The target is a four helix bundle protein from Bacteroidota.

Target sequence: MTFPEAIDWLSSKTLDDRTFFIKLFLSDLTVMNRAIWDDHRTSNETKIECFKWSNELSHRILNLLFELENDRDNQSVNKLAENLKFYQQQSKELSGHLAASFRGTIERFNSLKNR

Starting minibinder sequence: MSEEELRDVSEALGAVLEKIITGKKSRVLHRLFSAVAQALGLAPPDSLGSVNTDEELEELEKALEEYLKKNPDIKKDAEKLMRVAKRLRREKSQ

Structure prediction before any mutation:
């Protein structure tokens, strides 16, 4: 699934499902941050850079979660996509981690909803 | 700020974030996250939950004390973040 396909897929979900996805993604970002800090092959300079960008992203996504309203959440997927695209451009190392986290969240969401 | 401190801050931010998304969406914890993000230069001044004045920071600290009476499980992480926000804000004022 390509990134545009994943964004279209998420756009097809209800407000409740999109809210649940965003919560899962925020949780997966905390796992990603810990993994980067624990990776002994990553330089301390790169760890600090990734910390700054990923927490900036997490804050923006958290703000999006607090801005959600039921019938007025027609912008949340676009704002998520814009943020992911922006932060993937800031660091090649972060880009790979964000792509993996986003794909992992899709898989986890589908697993939980497929009961 | 040392790399060890940044790692500790990152872990505390993650813990507060998890508390927000797994429990009731706490405005107090959201503002705490925002205050730390702003103090670290990671949040624009127009972001939701911004803490821009000493009065707002003091209001947040009082609200956090009340929140932590009811939510002691996040106390250690939240207090660490509050200390970081206060320290960094003080350093910027010099």
């Amino acid at each position: 699934m390509t990134f545009p396909e994943a964004i279209d897929w998420l756009s097809s979900k209800t407000l409740d499902d999109r809210t649940f996805f965003i919560k899962l993604f925020l949780s997966d970002l905390t796992v990603m941050n810990r993994a980067i800090w624990d990776d002994h092959r990553t330089s301390n300079e790169t760890k600090i850079e990734c910390f700054k960008w990923s927490n900036e992203l997490s804050h923006r996504i958290l703000n999006l979660l607090f801005e959600l309203e039921n019938d007025r959440d027609n912008q949340s997927v676009n704002k998520l996509a814009e943020n992911l695209k922006f932060y993937q451009q800031q660091s090649k190392e972060l880009s790979g981690h964000l792509a993996a986290s986003f794909r992992g969240t899709i898989e986890r969401f589908n697993s939980l909803k497929n009961r | 700020m040392s790399e060890e401190e940044l790692r500790d801050v990152s872990e505390a931010l993650g813990a507060v974030l998890e508390k927000i998304i797994t429990g009731k969406k706490s405005r107090v914890l959201h503002r705490l996250f925002s205050a730390v993000a702003q103090a670290l230069g990671l949040a624009p001044p127009d972001s939701l939950g911004s803490v821009n004045t000493d009065e707002e920071l003091e209001e947040l600290e009082k609200a956090l004390e009340e929140y932590l009476k009811k939510n002691p499980d996040i106390k250690k992480d939240a207090e660490k973040l509050m200390r970081v926000a206060k320290r960094l804000r003080r350093e910027k004022s010099q």

All structures and effects on binding described here are computed predictions, not measurements.

Together, S10L, F33M and S47N are predicted to be highly unfavorable for binding. In the starting binder, Ser10 on helix 1 hydrogen bonds to target Trp37, Phe33 on helix 2 rests against target His59 and Leu62, and loop residue Ser47 only grazes the surface. The variant cannot be placed reliably on the target, so its contacts are unknown. The starting design remains the parent, on which the next changes are made.

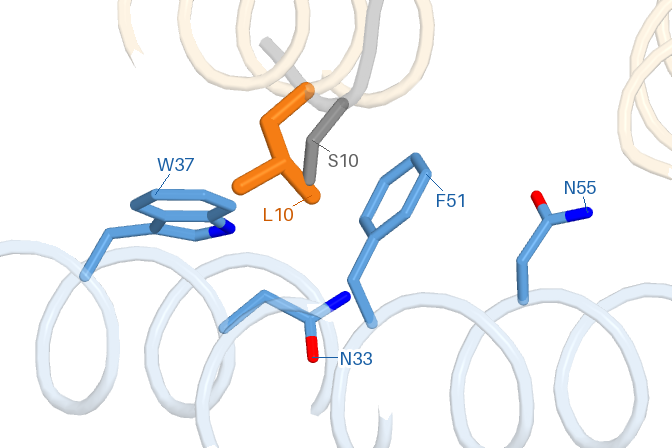
S10L near target Trp37 and Phe51, with the old side chain in gray, the new one in orange and target residues in blue. These views use one predicted model apiece and draw its polar contacts as dashes; some don't hold up in repeat predictions, and the text doesn't count them.

The R7I, F33D and A43Y substitutions greatly reduce predicted affinity and are dropped. Binder Ile7 cannot keep the salt bridge to target Asp38, and Tyr43 makes little contact. Binder Asp33 hydrogen bonds to target His59 but puts a charge against nonpolar Leu62, a probable cost. The binder's hydrogen bonds from Glu3 and Ser10 also disappear.

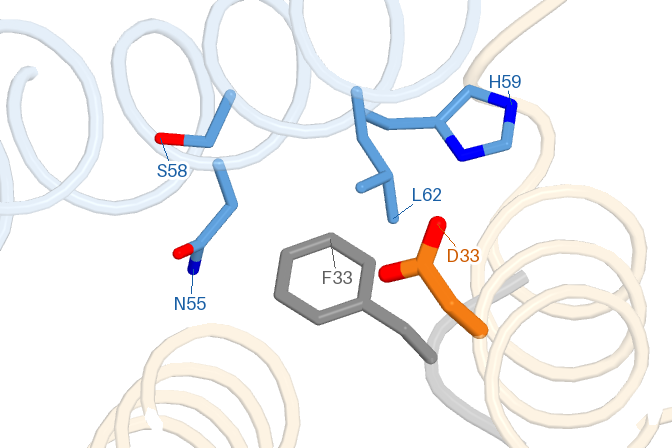
F33D beside target Asn55, His59 and Leu62.

Versus the parent, the G41Y and L42H variant is expected to be the weaker binder. In the binder's loop, Tyr41 takes over the contacts that Leu42 made with target Lys52 and Glu56, while His42 finds no lasting partner. Giving up a flexible glycine may strain the loop, but the contacts alone do not explain the decline.

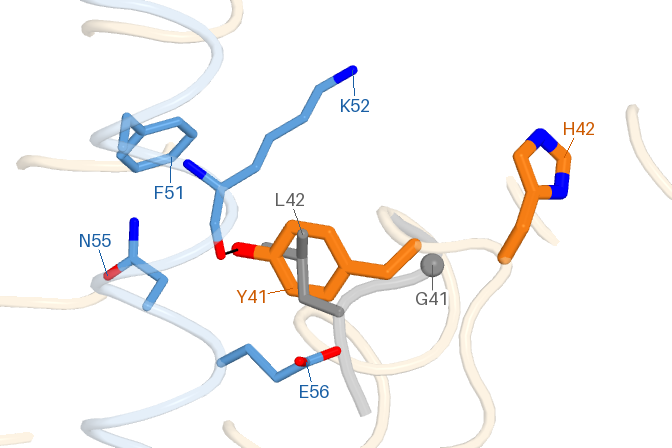
G41Y and L42H near target Lys52 and Glu56, with the old binder laid onto the new pose.

Following L17I and P44D, the binder is predicted to bind the target more strongly. On helix 1, Ile17 still meets target Leu26 and Thr30 but no longer reaches Leu62. Binder position 44 stays out of steady contact as either proline or aspartate. The interface offers no clear reason for the gain, and neither change can be credited alone. Both pass into the new parent.

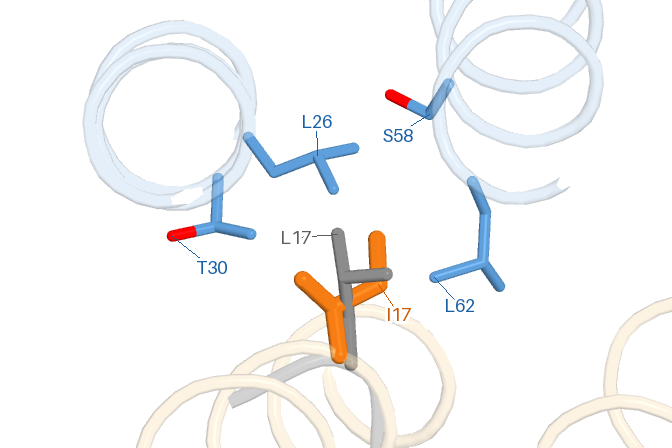
L17I among target Leu26, Thr30 and Leu62.

Combining S10W with I17L is computed to be very unfavorable for binding. Binder Leu17 regains target Leu62, but Trp10 keeps only target Phe51 and loses the serine's hydrogen bond to Trp37. Binder Glu3 and Leu6 also part from target Trp37, suggesting that the bulky new ring disturbs this end of the interface. The parent is retained.

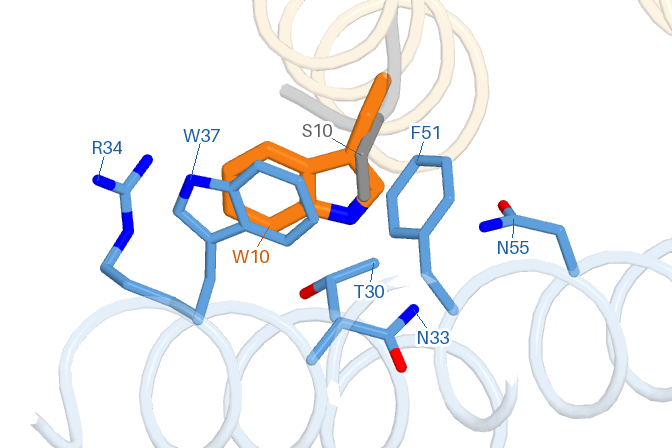
S10W with target Asn33, Trp37, Phe51 and Asn55.

The I21Q and F33L substitutions sharply reduce modelled affinity. In the parent, Ile21 lies against target Lys23, Leu26 and Ser27, and Phe33 covers target His59 and Leu62. Making one side chain polar and the other smaller could weaken both patches, but there is no dependable model of the complex to confirm this. Neither change is kept.

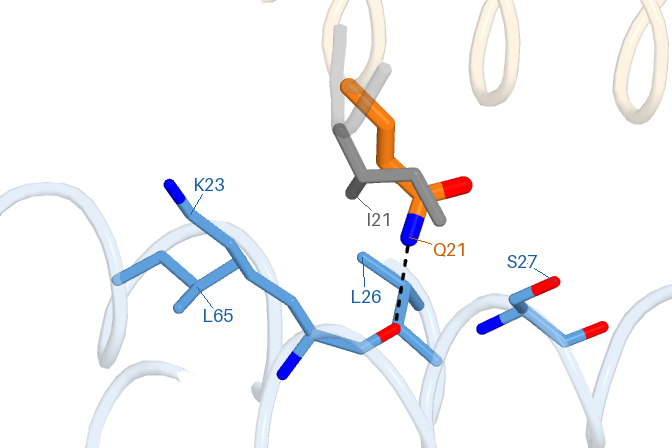
I21Q next to target Lys23, Leu26 and Ser27.

Compared with the parent, the L6Y, I21V and F33Y variant is predicted to be the stronger binder. Binder Tyr6 keeps the leucine's contacts with target Trp37, Ile48 and Phe51 and extends to Lys52. The binder's smaller Val21 gives up target Ser27, while its Tyr33 preserves the packing against target His59 and Leu62 and adds a hydrogen bond to Asn55. An aromatic ring with a polar tip plausibly suits that mixed surface, although the three effects cannot be separated. This variant becomes the parent.

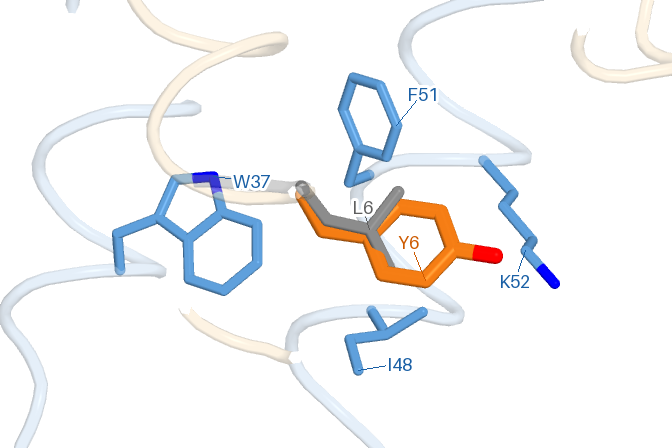
L6Y with target Trp37, Ile48, Phe51 and Lys52.

After R7L and L48V, the binder is expected to hold the target more weakly. Its Leu7 lies against target Trp37 and Phe51 but cannot replace the arginine's salt bridge to Asp38 or hydrogen bond to the Trp37 backbone. Binder Ser10 switches its hydrogen bond from target Trp37 to Asn55, and binder position 48 shifts from target Asn63 to Glu67. The added nonpolar contact apparently fails to repay these losses.

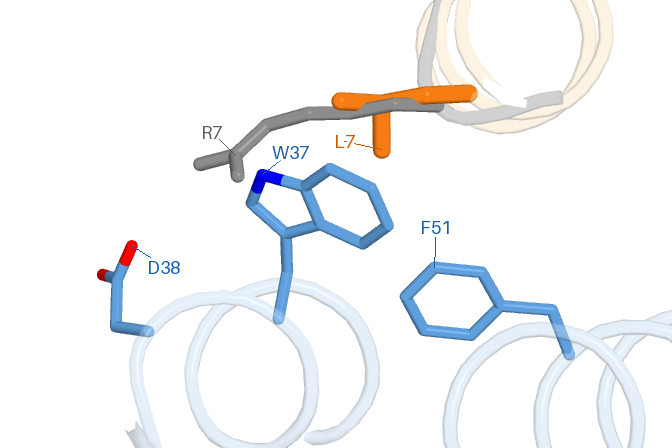
R7L beside target Trp37, Asp38 and Phe51.

R27K together with L40V is predicted to be strongly unfavorable for binding. On the binder's helix 2, Lys27 loses the arginine's salt bridge to target Glu69 and most of its contact with Phe66, while the shorter Val40 falls short of target Phe51. On helix 1, Leu13 separates from target Phe51 and Ser10 from target Trp37, so the disturbance seems to spread across both helices. The parent stands.

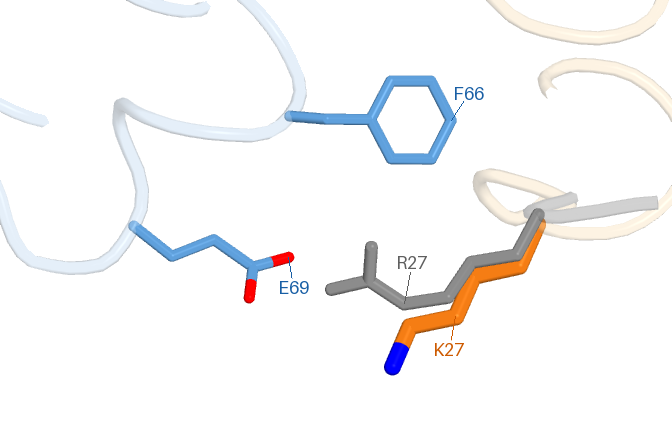
R27K near target Phe66 and Glu69.

The G14A, R27K and L48Y substitutions are roughly neutral with respect to predicted affinity and are not adopted. Binder Ala14 sets its methyl group against target Thr30, Tyr48 loses the leucine's contact with target Asn63, and Lys27 again lacks the salt bridge. Since R27K is tolerated here, L40V is the likelier cause of the previous decline, unless the accompanying changes compensate.

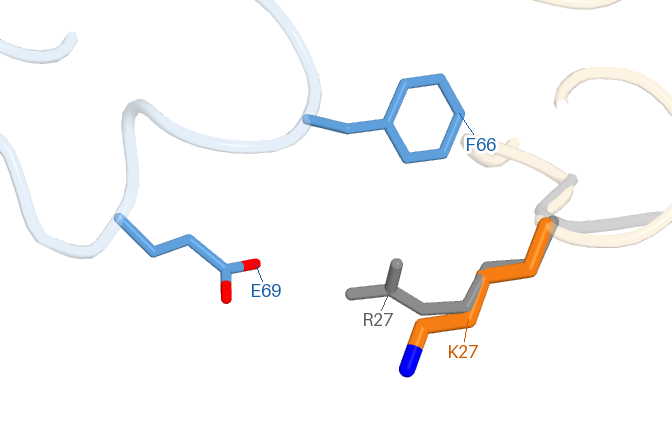
R27K in this variant, with target Phe66 and Glu69.

Versus the parent, the E3H, R27N and A43N variant is modelled as about an equally good binder. Binder His3 maintains the hydrogen bond to target Asn44 and trades contact with Ile48 for Trp37, while binder Asn43 remains peripheral. Binder Asn27 forfeits the salt bridge to target Glu69, another sign that this pairing is dispensable. The parent is unchanged.

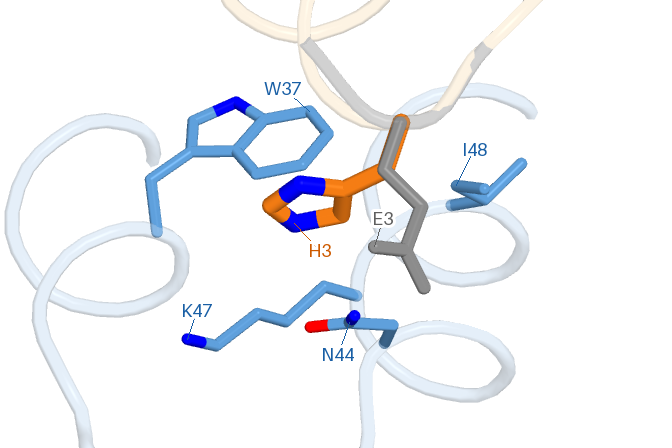
E3H among target Trp37, Asn44 and Ile48.

Following E18L and L40N, the binder is predicted to bind far more weakly. Its Leu18 touches target Ser27 and Thr30 but cannot hydrogen bond to their hydroxyls as glutamate does. Binder Asn40 loses target Phe51, and the polar links from binder Arg7 and Ser10 to target Trp37 and Asp38 break. The resemblance to the L40V variant suggests that Leu40 supports this region, though E18L may share the blame. Both changes are discarded.

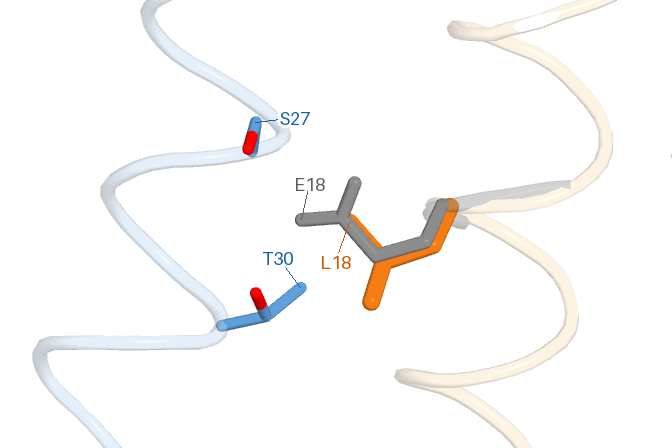
E18L facing target Ser27 and Thr30.

The combination of S10V, V21W and H30F is expected to be severely unfavorable for binding. It removes the binder groups that hydrogen bond to target Trp37 and Asn63, on Ser10 and His30 respectively, and introduces a large ring where Val21 meets target Lys23 and Leu26. Any of these could matter, but the modelled placement is too uncertain to tell.

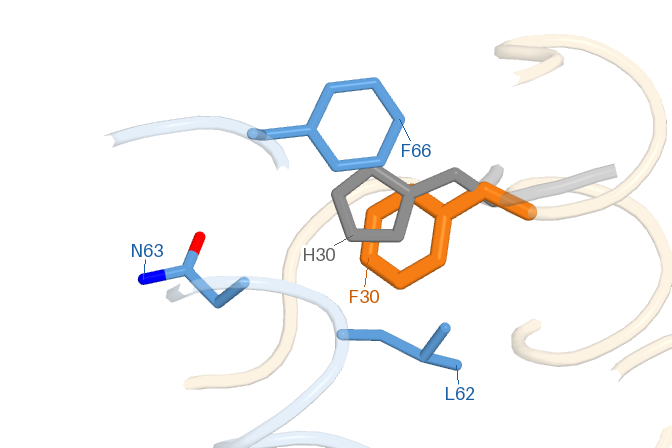
H30F alongside target Leu62, Asn63 and Phe66.

The E3L, V9I and A37I substitutions leave computed affinity about the same. Binder Leu3 adds contact with target Trp37, Ile9 settles against target Phe51, and Ile37 reaches target Asn55 as well as His59. However, the hydrogen bonds from binder positions 3 and 7 are lost. Extra packing may simply balance the missing polar bonds, and the parent is kept.

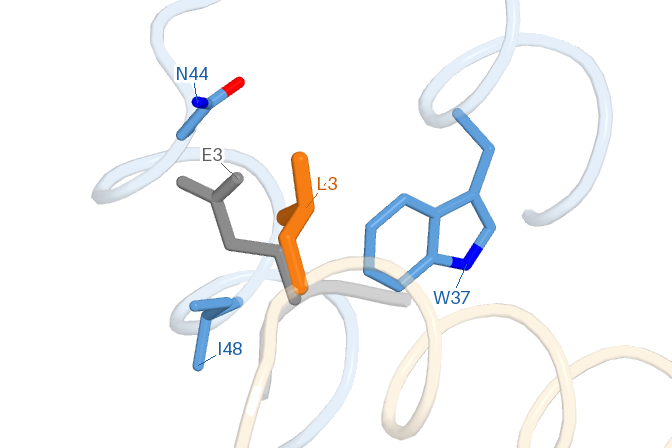
E3L with target Trp37, Asn44 and Ile48.

Against the parent, the E3N and S10Q variant is predicted to be a comparable binder. Binder Asn3 touches target Asn44 without the former hydrogen bond. Binder Gln10 lies against target Asn33, Trp37 and Phe51, and hydrogen bonds to Asn55 in place of Trp37. A longer side chain thus seems acceptable here when it is flexible and polar. Neither change is carried forward.

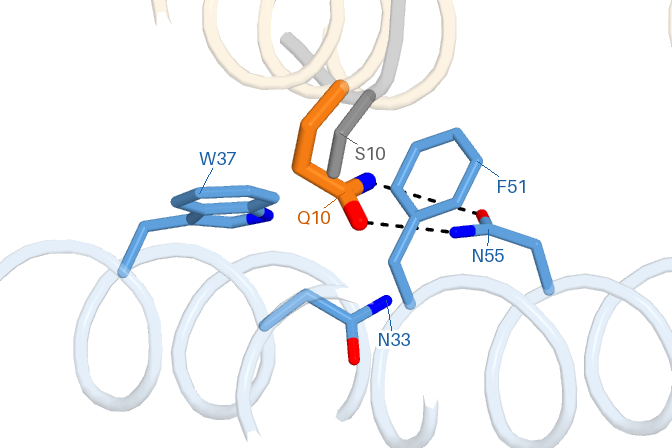
S10Q among target Asn33, Trp37, Phe51 and Asn55.

With Y6L, S10D and I17L, the binder is expected to bind about as strongly as before. Its Asp10 hydrogen bonds to both Trp37 and Asn55 of the target. Binder Leu6 gives up target Lys52, and Leu17 keeps target Leu26 and Thr30. Either the extra hydrogen bond offsets the two returns to leucine, or those returns cost little. The parent again stays.

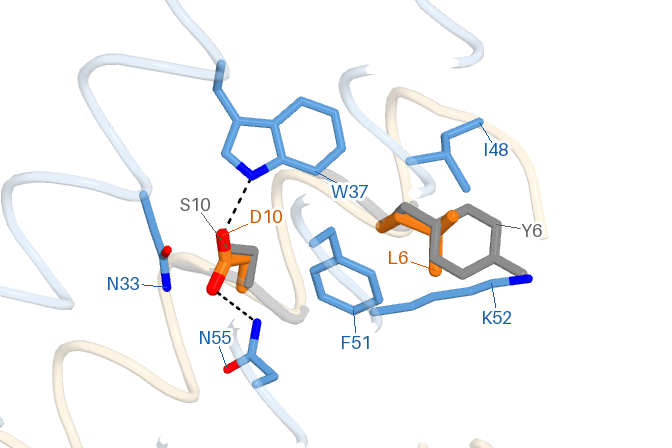
S10D and Y6L with target Trp37, Phe51, Lys52 and Asn55.

The best design overall by predicted binding carries L6Y, L17I, I21V, F33Y and P44D, and its interface is modelled with confidence.

Final sequence: MSEEEYRDVSEALGAVIEKIVTGKKSRVLHRLYSAVAQALGLADPDSLGSVNTDEELEELEKALEEYLKKNPDIKKDAEKLMRVAKRLRREKSQ

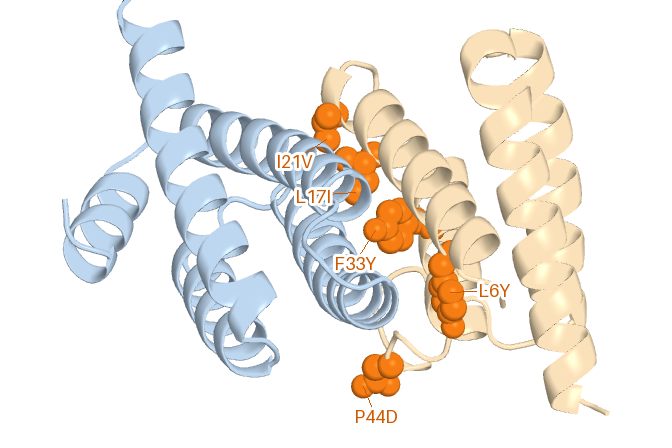
The final complex, with the target in pale blue, the binder in pale orange and side chains that differ from the start as orange spheres.

The predictions favor a binder that surrounds target Trp37 and Phe51 with both packing and polar bonds. On the binder, that means tyrosine or leucine at position 6, arginine at 7 to pair with target Asp38, and leucine at 13 and 40. Position 10 appears to need a polar side chain: serine, glutamine and aspartate are accommodated, whereas every variant with leucine, valine or tryptophan there is predicted to bind far more weakly.

Further along, the favored binder presents tyrosine at 33 to target Asn55, His59 and Leu62, and aliphatic side chains at 17 and 21 to target Leu26. It also keeps the hydrogen bonds of its own Glu18 and His30, while positions 3 and 27 are more permissive. Because every variant combines changes, these preferences are inferences. They argue against removing the aromatic ring at 33, replacing Leu40 with a shorter or polar residue, or exchanging the polar groups at 7, 10, 18 and 30 for hydrophobic ones.